Mutating an antibody Fv against a Methylobacterium translational repressor

Lysine and arginine pose a double problem for a binder: their charged tips need polar partners, while their hydrocarbon stems offer surface to pack against. The site studied here displayed both on helices, among small nonpolar side chains and beside exposed strand backbone. It belonged to the cytotoxic translational repressor of a toxin-antitoxin stability system from an unclassified Methylobacterium.

Target sequence: MMQVAYSKDAVRALTRMPANVARLIRTKIDEYAGHPGSQANNVKALKGQHGVYRLRVGDWRILFTQDGHILAIIKIAPRGSAYD

Starting Fv: VH: EVQLVESGGGLVQPGGSLRLSCAASGFTLSLAIMNWVRQAPGKGLEWVGEIYTFGGTTTTHYAESVKGRFTISRDDSKNSLYLQMNSLKTEDTAVYYCAREDLGLDGSGDDSGSFDPWGQGTTVTVSS VL: DIVMTQTPLSLSVTPGQPASISCKSSQSLVDWDGYTFLNWVLQKPGQSPQRLIYEVSNRASGVPDRFSGSGSGTDFTLKISRVEAEDVGVYYCMQGGSPPTFGQGTKLEIK

All structures and binding changes described here were predicted by computation, and none was observed in an experiment. Numbering runs sequentially along each chain, without an antibody numbering scheme. A script chose the mutations, and each candidate was built on and compared with the best design so far, called the reference.

In the starting model, VH I33, E50, Y52, E101 and L103 gathered around target K8. VH F54 lay against target Y6, V11, L14 and R26, while VL D31, D33 and Y35 met target R16.

Grafting VH Y52->L + VH T57->A onto the starting design was predicted to loosen its grip greatly. In CDR-H2, the tyrosine had hydrogen-bonded to the backbone of target Y6 and K8, and the threonine to that of target V4. Leucine and alanine side chains cannot form such bonds, which may explain why no reliable pose emerged, although the two effects could not be separated. The reference stayed unchanged.

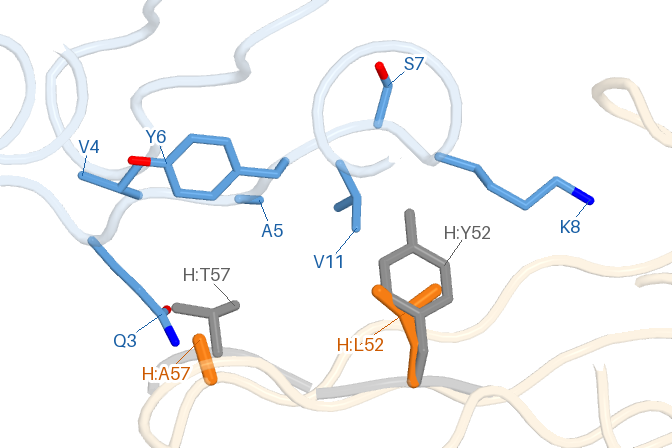
VH Y52->L + VH T57->A overlaid on the earlier pose near target V4, Y6 and K8, with old side chains gray, new ones orange and target residues blue. These views use one predicted model apiece and draw its polar contacts as dashes; a bond that most other predictions lack is treated as absent in the text.

The modelled grip of the VH Y52->R + VL D31->E candidate was far looser than before, and it was dropped. Arginine replaced a ring resting on target K8 with a positive charge that might repel it. Glutamate in CDR-L1 kept the charge that had paired with target R16 but lengthened its reach. The complex was too uncertain to show what either did.

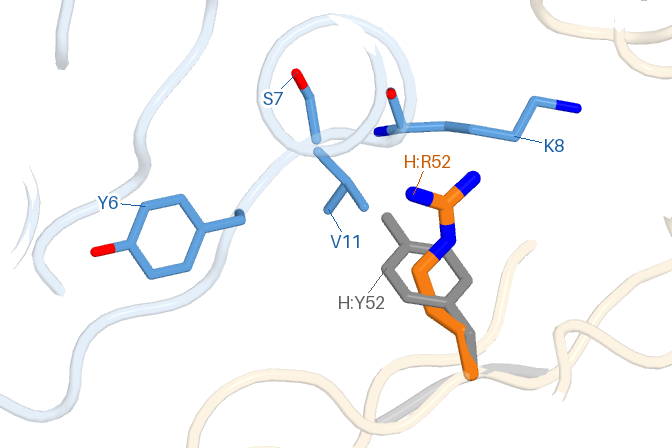
VH Y52->R overlaid on the earlier pose, with target Y6, S7, K8 and V11.

The computed grip of the VH L105->V + VL D31->Q + VL Y35->D candidate loosened, so the reference stood. VH L105 in CDR-H3 had only grazed target V11 and T15, whereas VL D31 had formed a salt bridge with target R16 and VL Y35 had packed against it. Removing that charge and ring plausibly disturbed the arginine's seat, but no dependable pose was available to check.

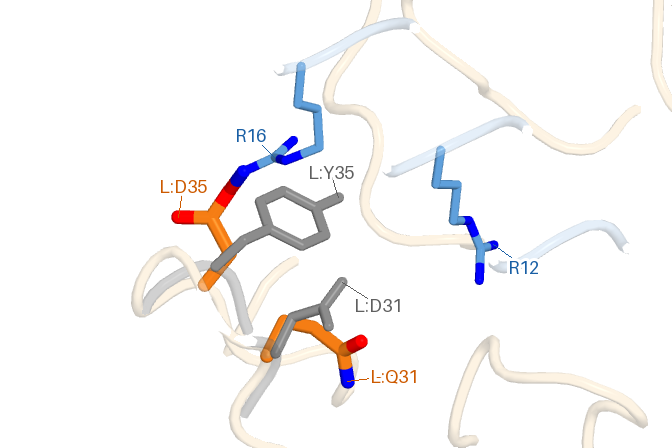
VL Y35->D + VL D31->Q beside target R12 and R16.

The predicted binding outlook for VH E50->D was about neutral. This CDR-H2 position formed a salt bridge with target K8 both before and after, suggesting that the flexible lysine could accommodate an acid shorter by one methylene. The reference kept its glutamate.

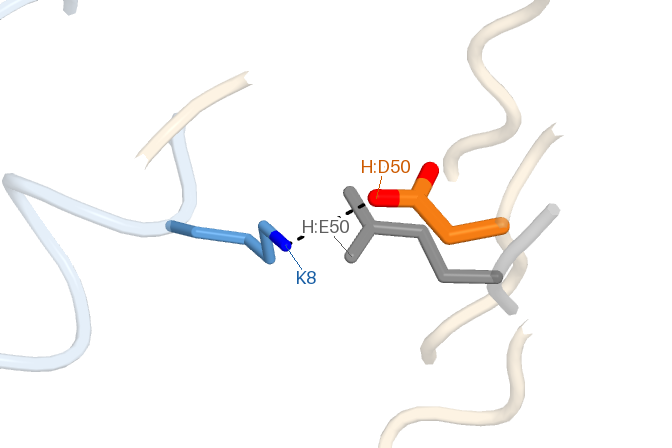
VH E50->D beside target K8.

Introducing VH F54->W + VL G97->P + VL S98->E into the reference loosened its predicted grip sharply. Tryptophan may have been too bulky for the patch around target V11 and L14. In CDR-L3, proline could have distorted the backbone through which VL G97 bonded to target K8, and glutamate put an acid where serine had brushed target D9. With no trustworthy pose, these remained possibilities, and the candidate was discarded.

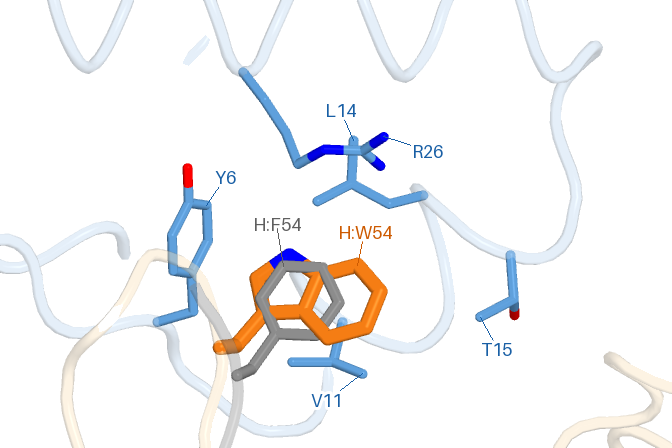
VH F54->W among target Y6, V11, L14, T15 and R26.

The VH F54->Y + VH D110->Y candidate's predicted grip was tighter than before. VH Y54 preserved the ring's packing against target Y6, V11, L14 and R26 and added a hydrogen bond to R26, as suits a hydroxyl at the polar rim of a nonpolar patch. VH position 110, in CDR-H3, made no lasting contact in either form, and VL D33 stopped packing against target R16. The new bond was the most visible explanation, though neither mutation was tested alone. Both entered the reference.

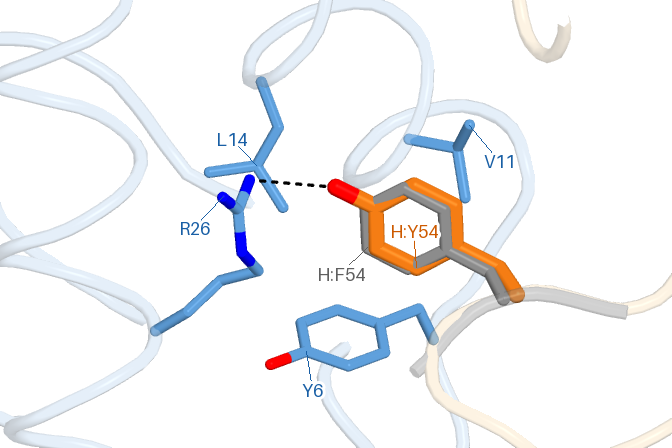
VH F54->Y among target Y6, V11, L14 and R26.

With VL S98->D, the modelled grip neither tightened nor loosened appreciably. In the current reference, this CDR-L3 serine hydrogen-bonded to target D9. Aspartate instead leaned on target K8 and brought its negative charge close to D9, while VH L103 shifted from target R12 to V11. Gains and costs may have cancelled, and serine was retained.

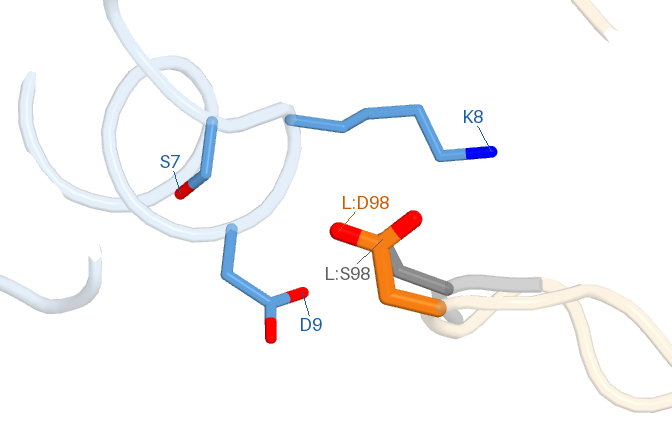
VL S98->D near target S7, K8 and D9.

For VH D111->E, the computed binding outlook was positive. The CDR-H3 aspartate had only skimmed target T15 and R16, and glutamate held no persistent contact. Elsewhere, VH L103 moved from target R12 to V11, and VH E101 lost its packing against target K8. These contacts did not explain the gain. The candidate became the reference.

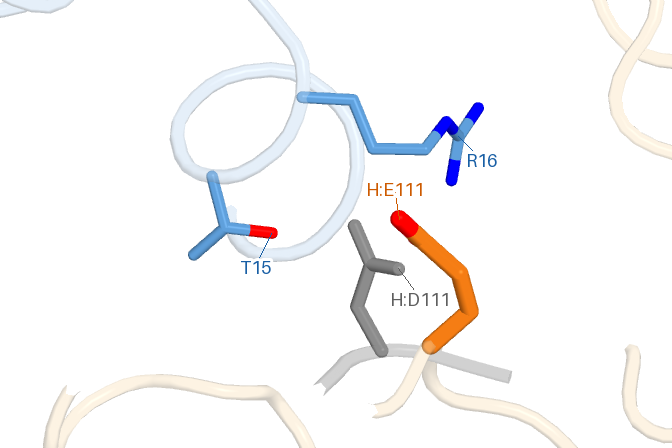
VH D111->E with target T15 and R16.

Grafting VH Y52->Q + VH G56->D onto the reference was predicted to loosen its grip greatly. The tyrosine had packed against target S7 and K8 while bonding to the backbone, and flexible glutamine may have been unable to do both. The glycine, scarcely touching target Q3, may have mattered for the shape of CDR-H2. No convincing pose was found, and neither mutation was kept.

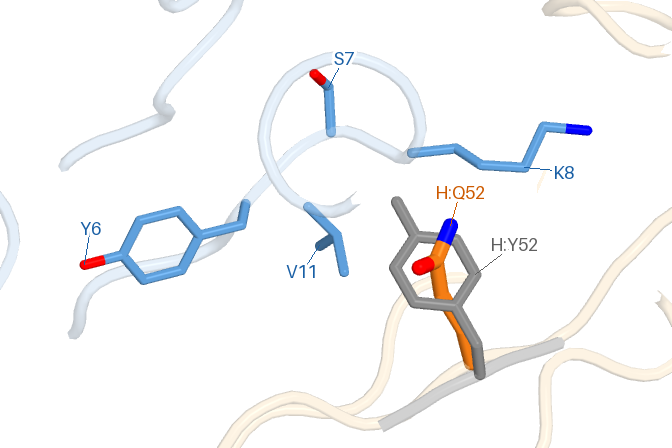
VH Y52->Q overlaid on the earlier pose, with target Y6, S7, K8 and V11.

The expected grip of the VH Y52->V + VH E101->D + VL Y35->F candidate was much looser than before. VH V52 merely brushed target Y6 and V11, without the tyrosine's backbone bonds. The shorter acid at VH 101 in CDR-H3 kept the salt bridge to target K8 but lost the one to R12, and VH T57 lost a hydrogen bond to target Q3. VL F35 still lay against target R16 and, like VH L103, gained packing against target R12, while VL G96 added a backbone bond to target K8. The lost polar contacts apparently outweighed these additions, and the reference stood.

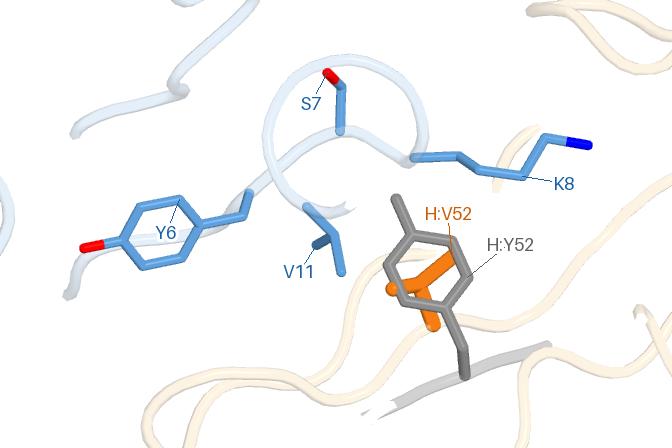
VH Y52->V near target Y6, S7, K8 and V11.

The predicted grip of the VH E101->R + VH L105->D + VH S112->G candidate loosened severely. Within CDR-H3, arginine reversed the charge that had paired with target K8 and R12, glycine removed a side chain bonded to R12, and aspartate replaced a leucine in glancing contact with target T15. Repulsion seemed a likely contributor, but no settled pose confirmed it. The candidate was set aside.

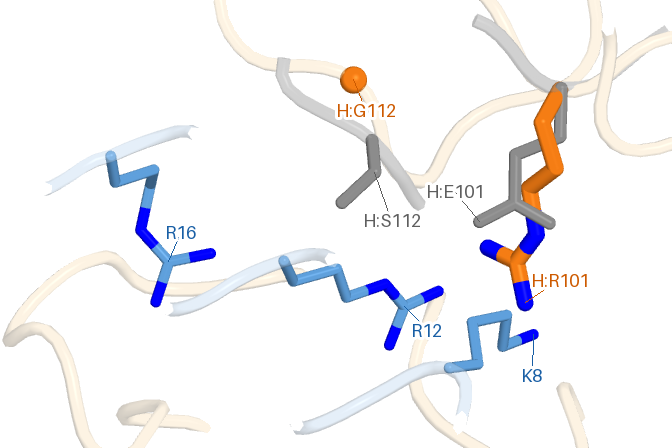
VH E101->R + VH S112->G overlaid on the earlier pose, with target K8, R12 and R16.

The modelled binding outlook for VH Y54->I was strongly negative. The tyrosine had covered target Y6, V11 and L14 and hydrogen-bonded to R26, whereas the isoleucine candidate could not be placed with confidence. This lone mutation suggested that hydrophobicity was not enough, and that the patch suited a flat ring of about tyrosine's size. Tyrosine stayed.

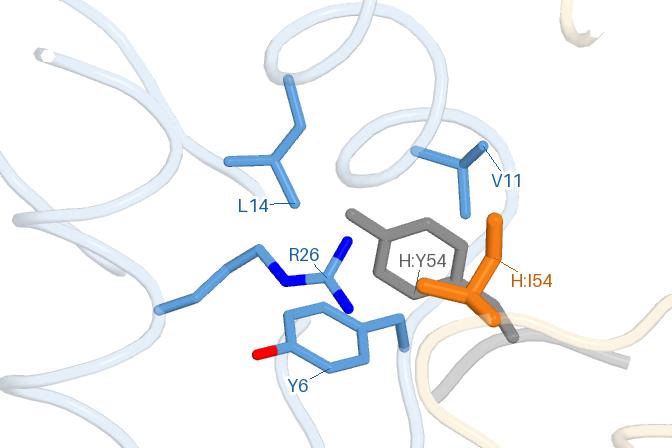
VH Y54->I among target Y6, V11, L14 and R26.

Adding VH S112->Y + VL D31->P to the reference loosened its computed grip. The Fv adopted a different pose, with VH Y112 against target K8 and V11 in place of the serine's hydrogen bond and packing with target R12. VL P31 gave up the salt bridge to target R16 and only grazed T15. Either the large ring or the rigid proline could have prompted the shift, and neither was carried forward.

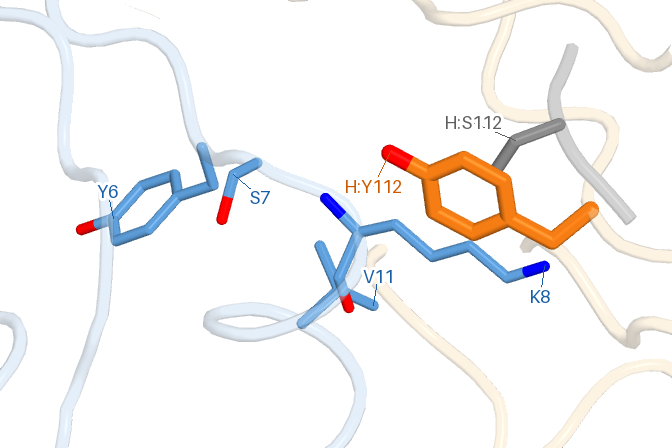
VH S112->Y near target Y6, S7, K8 and V11, with the old binder overlaid on the new pose.

The VH G56->A + VH L103->M + VL G96->Y candidate's predicted grip was far looser than before. VH G56 had sat at the fringe by target Q3, VH L103 had rested on target V11, and the backbone of VL G96 in CDR-L3 had bonded to target R12. A ring in place of that last glycine might crowd the arginine, though the lack of a reliable pose left the cause open. The reference was retained.

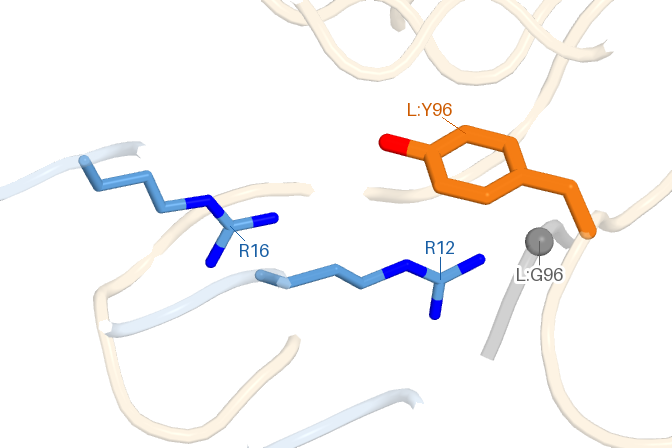
VL G96->Y beside target R12 and R16.

The modelled grip of the VH S108->G + VH S112->L + VL F37->Y candidate tightened. VH L112 surrendered the serine's hydrogen bond to target R12 but packed against both R12 and R16. In CDR-L1, VL Y37 kept the ring's contact with target R12 and added a hydrogen bond to R16. VH position 108 had no stable contact before or after. VL W32 traded target W60 for K75 and I76, VL S98 lost its bond to target D9, and VL D31 left its salt bridge with target R16 to sit near the like-charged D9. Better enclosure of the arginines may have outweighed those costs, and all three mutations entered the reference together.

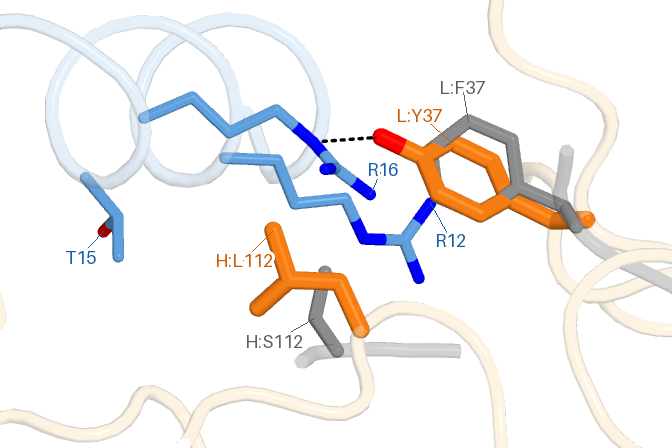
VH S112->L + VL F37->Y with target R12, T15 and R16.

For VH Y52->S + VH T59->D, the predicted binding outlook was strongly negative. Serine kept a hydroxyl but was probably too short to reach the backbone of target Y6 and K8, and it offered the lysine no ring. Aspartate added charge where the CDR-H2 threonine had lightly touched target Y6. The pose was unresolved, and the candidate was dropped.

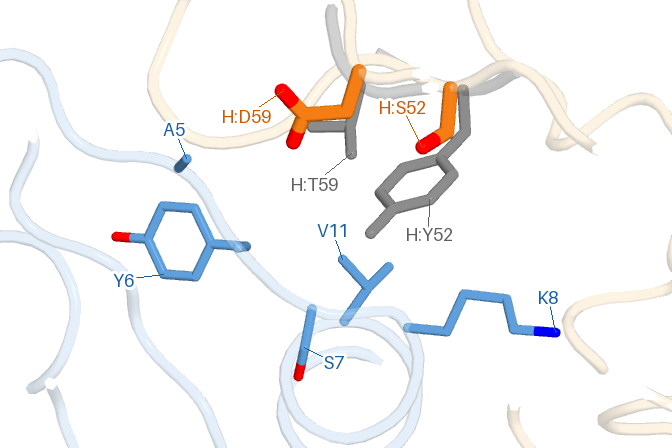
VH Y52->S + VH T59->D overlaid on the earlier pose, with target A5, Y6, S7 and K8.

Grafting VH Y52->H + VL G97->K onto the reference greatly loosened its expected grip. Histidine offered a ring but lacked tyrosine's reach toward the target backbone. Lysine brought bulk and positive charge to a CDR-L3 position whose backbone had bonded to target K8. Either could have disrupted that region, and no credible pose distinguished them. The reference remained as it was.

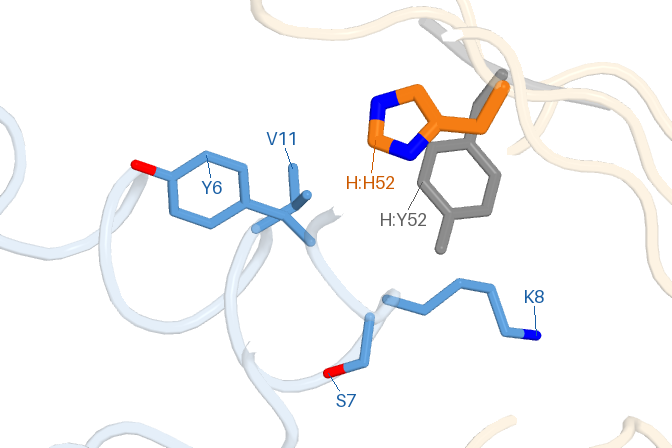
VH Y52->H overlaid on the earlier pose, with target Y6, S7, K8 and V11.

The best design overall carried VH F54->Y + VH S108->G + VH D110->Y + VH D111->E + VH S112->L + VL F37->Y. It was predicted to bind far better than the starting Fv, and its interface was modelled with confidence.

Final Fv: VH: EVQLVESGGGLVQPGGSLRLSCAASGFTLSLAIMNWVRQAPGKGLEWVGEIYTYGGTTTTHYAESVKGRFTISRDDSKNSLYLQMNSLKTEDTAVYYCAREDLGLDGGGYELGSFDPWGQGTTVTVSS VL: DIVMTQTPLSLSVTPGQPASISCKSSQSLVDWDGYTYLNWVLQKPGQSPQRLIYEVSNRASGVPDRFSGSGSGTDFTLKISRVEAEDVGVYYCMQGGSPPTFGQGTKLEIK

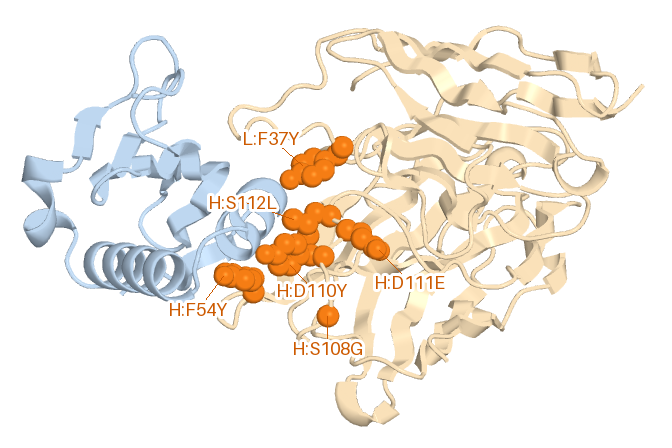
The whole final complex, with the target pale blue, the binder pale orange and side chains that differ from the start as orange spheres.

The predictions favored a binder that gave this target's basic side chains both packing and polar partners. Around target K8, that meant an acid at VH 50, either glutamate or aspartate, with nonpolar VH I33 alongside and tyrosine at VH 52 reaching the target backbone. Every candidate that replaced this tyrosine fared far worse, although each also carried other mutations. Tyrosine at VH 54 suited the patch formed by target Y6, V11, L14 and R26. Target R12 and R16 were best served by the acids VH E101 and VL E55, leucine at VH 112, and rings at VL 35 and 37. VH T57 on the target V4 backbone, VH L103 on target V11, and VL W32 against target A13 and K75 through P78 filled out the interface.

The predictions argued against isoleucine in place of the ring at VH 54. Less directly, because the mutations came in groups, they also disfavored positive charge near target K8, shortening or reversing the acid at VH 101, and bulky or rigid replacements for VL G96 and G97, whose backbones bonded to target R12 and K8.